User: The target is a muconolactone isomerase domain-containing protein from Actinomycetes: MPTFMVIATFDPETDLPQMKSVIAEEVAQVKVLQGEGRLTSLHISSARGTVFLGILAEDAAEAQATVQTLPMAKWWAIDVYPTDQPPA
The starting antibody Fv is: VH: EVQLVESGAEVKKPGSSVKVSCMASGGTYNNYAMSWVRQAPGQGLEWMGGIYLRTGKTNYAQKFQGRVTITADASTSTVYMELSSLRSEDTAVYYCARSPLPVFGPTISAPLAVWGQGTTVTVSS VL: QSALTQPASLSGSPGQSITISCSGSSSDMGDYGSFSWYQQHPGKAPKLIIYDVYNRFSGVSDRLSGSKSGTTASLTISGLQAEDEADYYCSSSLSVINAVFGGGTKLTVL

Computed backbone of the complex, before any changes:
């Protein structure tokens, strides 16, 4: 099953009170995806307003759908990148 | 150490327009939002509008809708505010201010963390 | 008018504590409002002192603290000093390009 790199960037019209209201649900869903092995890495660049997610999925559509289960994803612009293993 | 440097003071006649500039120096540019806030003599702060620098998306307070235009020039790291159909009540100090982008983290907010020095605009006949 | 309501003026004596209130509308903010506080001395630009209700900005004295109950935010200044005499503004943001200020509070230190 391939790994996708998903890059999520801030939407300027994000409703900040609503985003704040779902923090606990976001943390819980991150833990679910990590426990299922579907979220393989998570990095946050606060300085650049960007979230980087490693997603294990069968294709790009599934990778995007997996990220969209996160409550905050409705406020993100999402780009999905297929990745390859480096040469051995 | 980002600094916001605004253009110099302006004296304008009623009915004219003014365009104030705000240049960011010493830092990165396009992943921030910039706001314009004015303060009439002896009065409080009044949010006029803002721009998200990466996309150019703007929003204006209803009071200024139709009279204010905020634009940005990424090549010069400069944001502009233009106010048209000036009247004496528009006499004020005009500040630019910058907020960081919110992301998932321990806090989610958009405070105006960096402020320009202010530009005095005087509207008189 | 401002969507955020502050008292127009307050006064206190050196060494006392004072609290400045900032009341919003639940229709604008709900229970998850994020409030910031700004201090402005005469002739100066405002400066951020408290963000996201509780957090002191860099270099701000621990005599200043923020709190919230419902849609009312509060700024408390303990051990009042002459330098605390200034105008104080609360603000809230619905998005990075949508903010509002309170009317401001003039604090006098007697």
């Amino acid at each position: 099953m391939p790994t996708f790199m998903v890059i999520a960037t801030f939407d300027p019209e994000t409703d900040l009170p609503q985003m704040k209201s779902v923090i606990a649900e976001e943390v819980a869903q991150v833990k679910v995806l990590q426990g299922e092995g579907r979220l393989t890495s998570l990095h946050i660049s606060s300085a650049r307003g960007t979230v980087f997610l490693g997603i294990l999925a069968e294709d790009a559509a599934e990778a995007q759908a997996t990220v969209q289960t996160l409550p905050m994803a409705k406020w993100w612009a999402i780009d999905v990148y297929p990745t390859d293993q480096p040469p051995a | 150490e980002v600094q916001l440097v605004e253009s110099g003071a302006e004296v304008k006649k009623p009915g004219s327009s003014v365009k104030v500039s705000c240049m960011a120096s010493g830092g990165t540019y396009n992943n921030y939002a910039m706001s314009w806030v004015r303060q009439a003599p002896g009065q409080g702060l009044e949010w006029m509008g803002g721009i998200y620098l990466r996309t150019g998306k703007t929003n204006y307070a209803q009071k200024f809708q139709g009279r204010v235009t905020i634009t940005a020039d990424a090549s010069t790291s400069t944001v502009y505010m233009e106010l048209s159909s000036l009247r004496s009540e528009d006499t004020a100090v005009y500040y630019c201010a910058r907020s960081p982008l919110p992301v998932f983290g321990p806090t989610i907010s958009a405070p105006l963390a960096v402020w320009g020095q202010g530009t005095t605009v005087t509207v008189s006949s | 008018q401002s969507a955020l309501t502050q008292p127009a003026s307050l006064s206190g004596s050196p060494g006392q504590s004072i609290t400045i209130s900032c009341s919003g509308s639940s229709s604008d903010m709900g229970d998850y409002g994020s409030f910031s506080w700004y201090q402005q001395h005469p002739g100066k630009a405002p400066k951020l002192i408290i963000y996201d209700v509780y957090n002191r900005f860099s270099g701000v004295s621990d005599r200043l603290s923020g709190s919230k109950s419902g849609t009312t935010a509060s700024l408390t200044i303990s051990g009042l000093q002459a330098e605390d005499e200034a105008d104080y503004y609360c603000s809230s943001s619905l998005s990075v390009i949508n903010a509002v200020f309170g009317g401001g509070t003039k604090l006098t230190v007697l």
Where is the site?

Expert: It spans the target's Phe10 to Glu26, including a loop and a helical stretch, plus Ile44 to Thr50 and Met72. HC and LC mark the antibody's heavy and light chains, each numbered sequentially. All structures, and all verdicts on binding, are computed rather than measured.

User: The first trial combines LC Leu94Tyr and Val96Phe in CDR-L3. Leu94 touches target Pro17 and hydrogen-bonds backbone to backbone with Leu16; Val96 contacts target Phe10 and Pro12. What happens?

Expert: Predicted binding is much weaker, with no reliable pose. Two aromatic rings may overcrowd this loop.

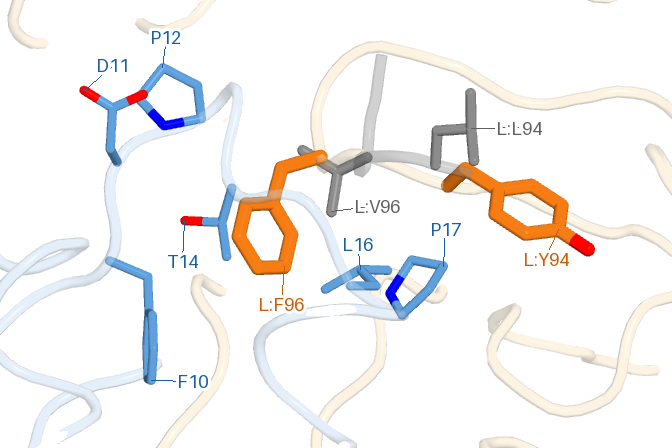
LC Leu94Tyr and Val96Phe near target Phe10, Pro12, Leu16 and Pro17, with old side chains gray, new ones orange and target residues blue. Throughout, dashed lines are the polar contacts of just the one model drawn; the text follows the consensus of the predictions, so the two can differ.

User: What about HC Pro102Leu with LC Ser95Leu? Pro102 rests against target Phe10 and Leu16, and Ser95 against target Glu13.

Expert: Predicted affinity falls, and the pose is uncertain. Losing proline could loosen CDR-H3, or leucine could suit the acidic neighbor poorly.

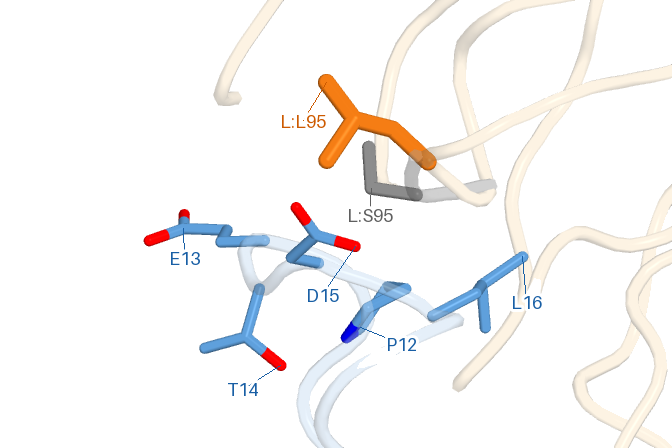
LC Ser95Leu beside target Pro12 to Leu16.

User: And LC Tyr32Phe with Ser93Asp? Tyr32 lies against target Pro17, Lys20 and Ser21, while Ser93 grazes Leu16 and Pro17.

Expert: Predicted binding is essentially unchanged, so the starting design remains the incumbent. Phe32 keeps target Pro17 and Ser21 but loses Lys20, Asp93 stays peripheral, and LC Leu94 leaves Pro17. The tyrosine hydroxyl seems dispensable.

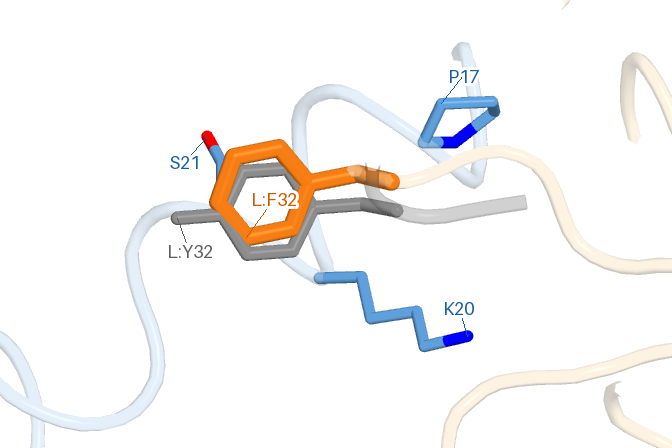
LC Tyr32Phe with target Pro17, Lys20 and Ser21.

User: HC Tyr52 covers target Pro12, and HC Ser109 brushes target Leu16. How do Tyr52Asn and Ser109Asn fare?

Expert: They are predicted to be strongly deleterious, and no dependable pose emerges. Aromatic rings stack well on proline, which asparagine probably cannot match, though either mutation could be responsible.

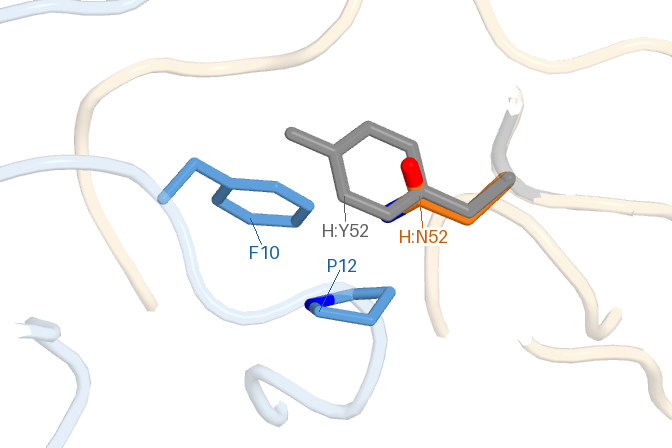
HC Tyr52Asn near target Phe10 and Pro12, overlaid on the incumbent's pose.

User: Next come HC Phe104Thr and LC Val96Leu. Phe104 reaches target Glu26, Val27, Ile44 and Met72; Val96 sits on target Phe10 and Pro12.

Expert: Predicted binding is reduced, with the placement unresolved. Threonine is plausibly too small for the largely hydrophobic patch that the ring fills.

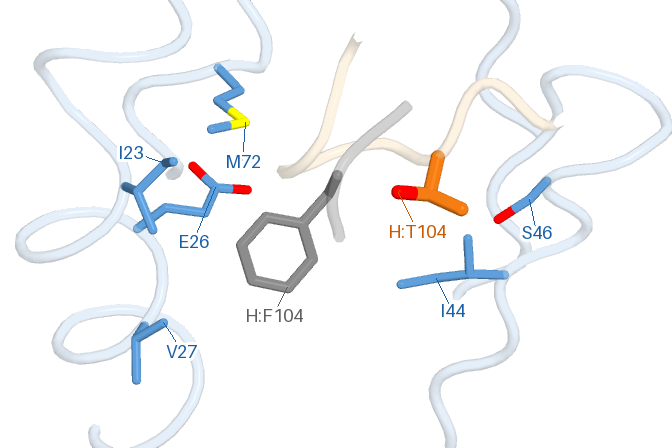
HC Phe104Thr among target Glu26, Val27, Ile44 and Met72, overlaid on the incumbent's pose.

User: What of HC Thr28Ser with Pro102Asn? Thr28 has no stable contact, and Pro102 meets target Phe10 and Leu16.

Expert: Predicted affinity falls sharply, without a trustworthy pose. I suspect Pro102Asn, which puts a polar group against hydrophobic residues and frees the backbone.

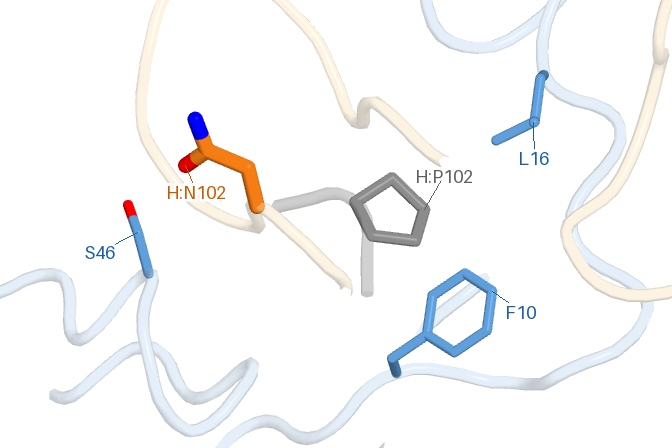
HC Pro102Asn near target Phe10, Leu16 and Ser46, overlaid on the incumbent's pose.

User: Suppose HC Asn31Asp accompanies LC Val96Leu. Asn31 touches target Arg48 and hydrogen-bonds to its backbone; Val96 contacts target Phe10 and Pro12.

Expert: Predicted binding is stronger, and this becomes the incumbent. Asp31 trades that hydrogen bond for a salt bridge with Arg48, while Leu96 keeps both contacts and adds a backbone hydrogen bond with Pro12. HC Arg54 and Leu101 also engage Arg48, though LC Leu94 loses Pro17. Charge pairing and a snugger loop may both help. Since Leu96 is accommodated here, Phe104Thr looks the likelier cause of the earlier loss.

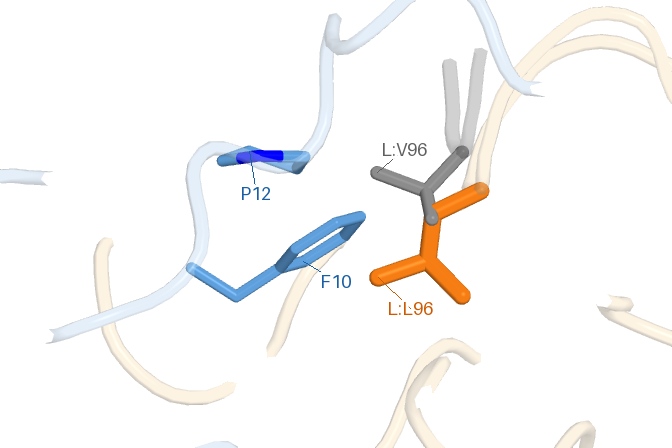
LC Val96Leu against target Phe10 and Pro12.

User: From there, what about HC Pro102Ala with LC Asp52Asn? Pro102 contacts target Phe10 and Leu16, and Asp52 forms a salt bridge with target Lys20.

Expert: Predicted binding is greatly reduced. Ala102 only skims target Ser46, Asn52 makes just a hydrogen bond to Lys20, and HC Arg54 loses its bond to target Arg48. Lost packing and lost charge could both matter.

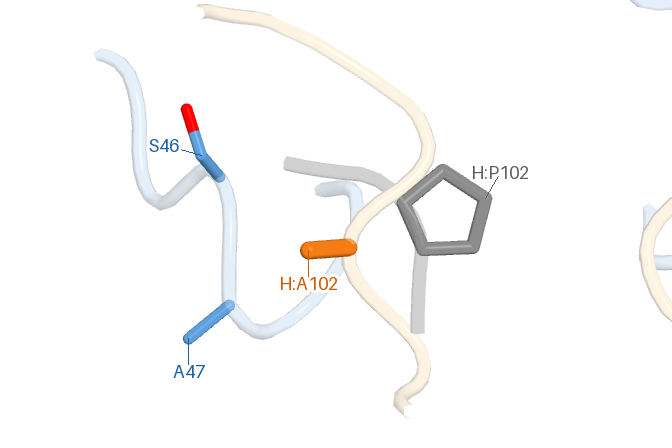
HC Pro102Ala near target Ser46 and Ala47, with the incumbent overlaid on the variant's pose.

User: And LC Gly33Glu with Ser95Gly? The Gly33 backbone hydrogen-bonds to target Lys20, and Ser95 touches target Glu13.

Expert: Predicted affinity drops steeply, and the pose is unsettled. Position 33 may lack room for a side chain, even an acid near lysine, or glycine may slacken CDR-L3.

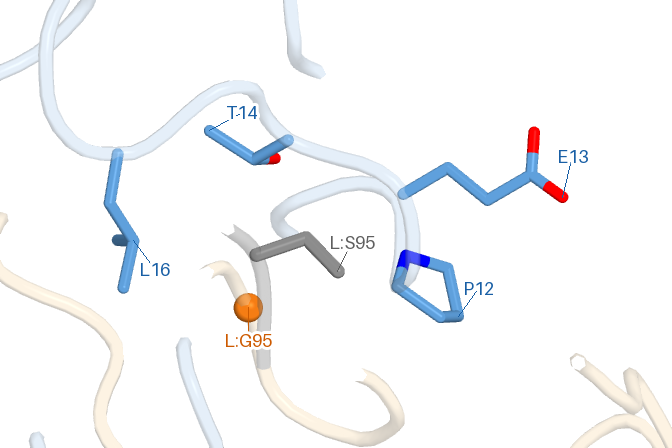
LC Ser95Gly beside target Pro12, Glu13, Thr14 and Leu16.

User: How about LC Tyr32Phe with Ser95Pro? Tyr32 contacts target Pro17, Lys20 and Ser21, and Ser95 contacts Glu13.

Expert: The pair is predicted to be highly deleterious, with no credible pose. Phe32 appears tolerated earlier, so suspicion falls on proline, which removes a backbone NH and restricts the loop.

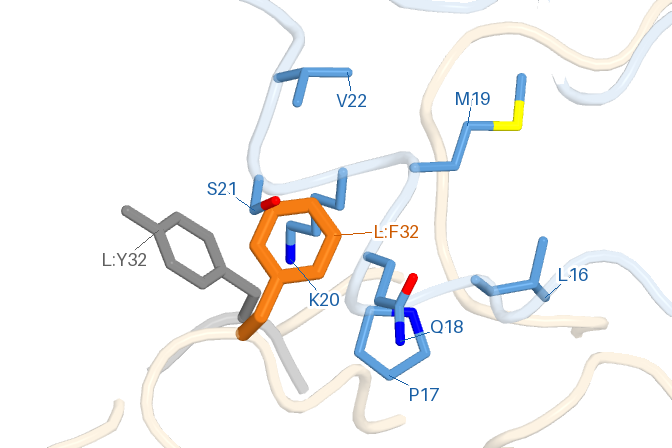
LC Tyr32Phe near target Pro17, Lys20 and Ser21, overlaid on the incumbent's pose.

User: Now take HC Ile108Lys with LC Gly33His and Leu94Pro. Ile108 nestles against target Met19, Lys20, Ile23 and Met72; Gly33 and Leu94 bond through their backbones to target Lys20 and Leu16, respectively.

Expert: Predicted binding is far weaker, and the model finds no firm placement. Each is suspect: lysine brings charge to a greasy patch beside another lysine, histidine adds bulk, and proline may disrupt the backbone pairing.

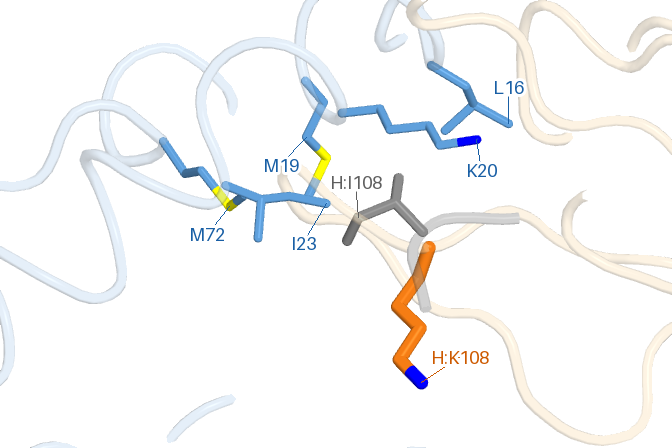
HC Ile108Lys among target Met19, Lys20, Ile23 and Met72, overlaid on the incumbent's pose.

User: What about HC Thr28Ser with LC Met29Leu? Neither position touches the target consistently.

Expert: Predicted affinity rises, making this the incumbent. Neither new residue gains a lasting contact, so the contacts leave the result unexplained.

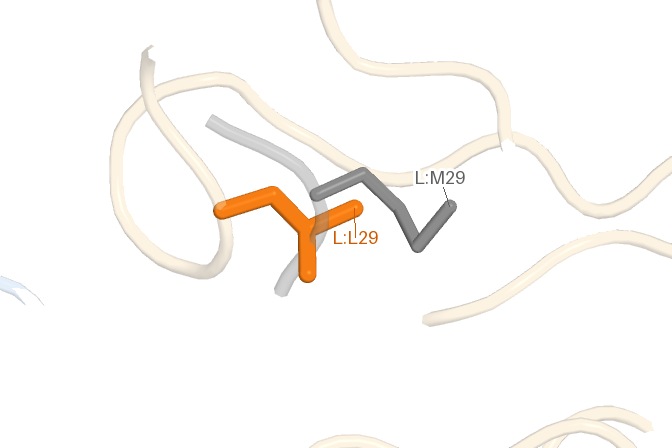
LC Met29Leu, with no target residue close enough to draw.

User: And HC Val103Leu and Gly105Leu with LC Ala99Thr? Val103 now lies on target Phe10, Ser46 and Gly49; the others have no regular contact.

Expert: Predicted binding is improved, and all three carry forward. Leu103 keeps the same partners, while Leu105 and Thr99 stay off the target. Fuller packing or steadier loops might explain it, but no mutation is isolated.

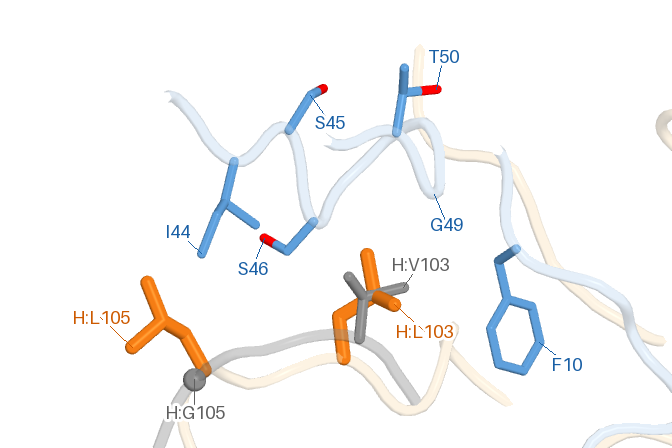
HC Val103Leu and Gly105Leu near target Phe10, Ser46 and Gly49.

User: What follows from HC Thr55Arg with LC Ser34Leu? Thr55 has no steady partner, and Ser34 just reaches target Lys20.

Expert: Predicted binding is much weaker. Arg55 grazes target Thr9, and Leu34 presses on target Leu16, Pro17 and Lys20, but HC Leu103 loses target Phe10. The added bulk may displace existing packing.

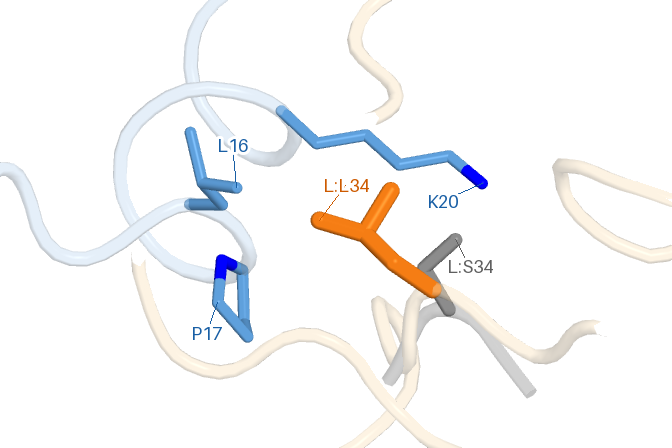
LC Ser34Leu against target Leu16, Pro17 and Lys20.

User: Consider HC Arg54Gly with LC Ile97Leu. Arg54 hydrogen-bonds to the backbone of target Arg48, close to its like charge, and Ile97 touches target Pro12.

Expert: Predicted affinity falls. Gly54 makes no sustained contact, while Leu97 keeps Pro12. The hydrogen bond may outweigh the repulsion, though Leu97 could also contribute.

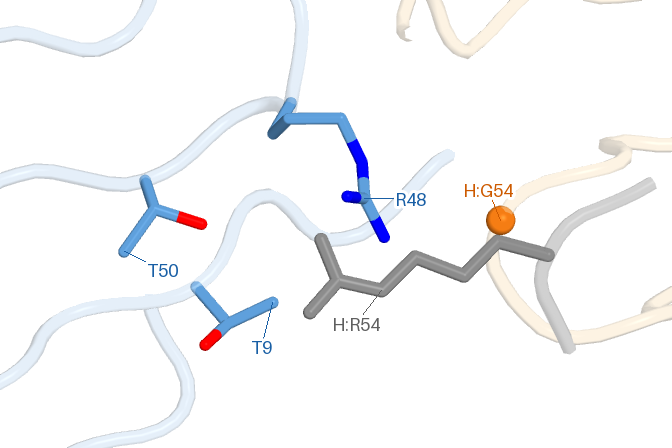
HC Arg54Gly near target Thr9, Arg48 and Thr50.

User: What if HC Leu112Phe joins HC Thr55Arg and LC Ser34Leu? Of the old residues, only Ser34 touches the target, faintly, at Lys20.

Expert: Predicted binding is reduced, though less than with the pair alone. Arg55 hydrogen-bonds to target Thr9, and Leu34 again meets target Leu16, Pro17 and Lys20. Phe112 makes no stable contact, so it presumably softens the loss indirectly.

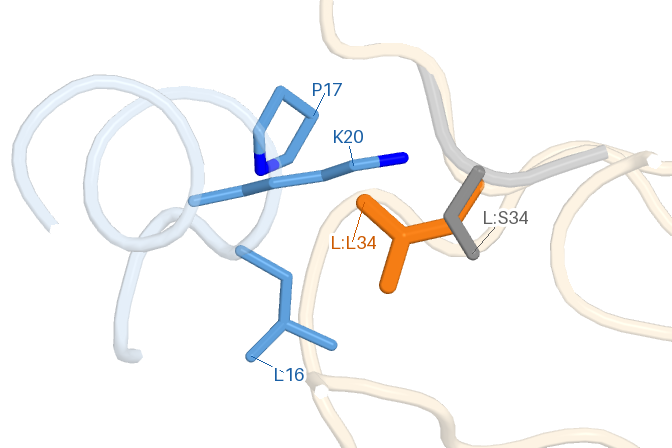
LC Ser34Leu beside target Leu16, Pro17 and Lys20.

User: Which design is best overall?

Expert: The one carrying HC Thr28Ser, Asn31Asp, Val103Leu and Gly105Leu with LC Met29Leu, Val96Leu and Ala99Thr. Its predicted binding is far stronger than at the start, with moderate confidence in the interface.

Its sequence is: VH: EVQLVESGAEVKKPGSSVKVSCMASGGSYNDYAMSWVRQAPGQGLEWMGGIYLRTGKTNYAQKFQGRVTITADASTSTVYMELSSLRSEDTAVYYCARSPLPLFLPTISAPLAVWGQGTTVTVSS VL: QSALTQPASLSGSPGQSITISCSGSSSDLGDYGSFSWYQQHPGKAPKLIIYDVYNRFSGVSDRLSGSKSGTTASLTISGLQAEDEADYYCSSSLSLINTVFGGGTKLTVL

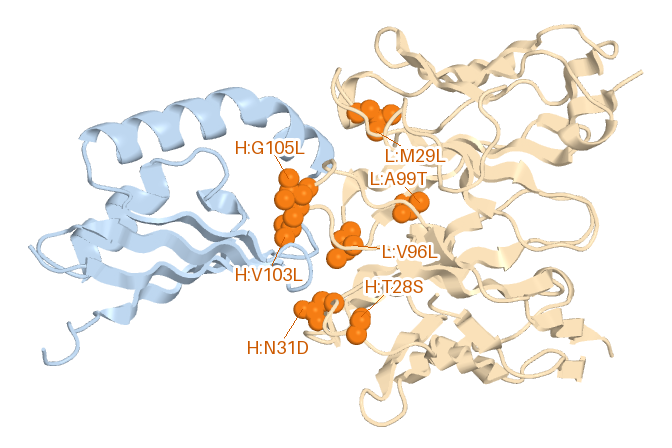
The final complex, with the target pale blue, the binder pale orange and side chains that differ from the start as orange spheres.

User: What does this target want from a binder?

Expert: The predictions favor a hydrophobic CDR-H3: Pro102 and Leu103 on target Phe10, aromatic Phe104 on target Ile44 and Met72, and Ile108 on target Met19 and Ile23. Target Pro12 suits a nonpolar cover from HC Tyr52 with LC Leu96 and Ile97, and target Pro17 suits an aromatic ring at LC position 32.

Around these, they favor complementary charges: HC Asp31 for target Arg48, LC Asp52 for target Lys20, and HC Lys57 for target Glu13. Backbone hydrogen bonds to the target from HC Arg54 and LC Leu94 and Leu96 complete the fit.

Because mutations come in groups, the cautions are tentative. The predictions discourage replacing HC Pro102 or LC Ser95, putting polar residues on the hydrophobic patches, enlarging LC Gly33 or Ser34, and adding prolines or aromatic bulk to CDR-L3.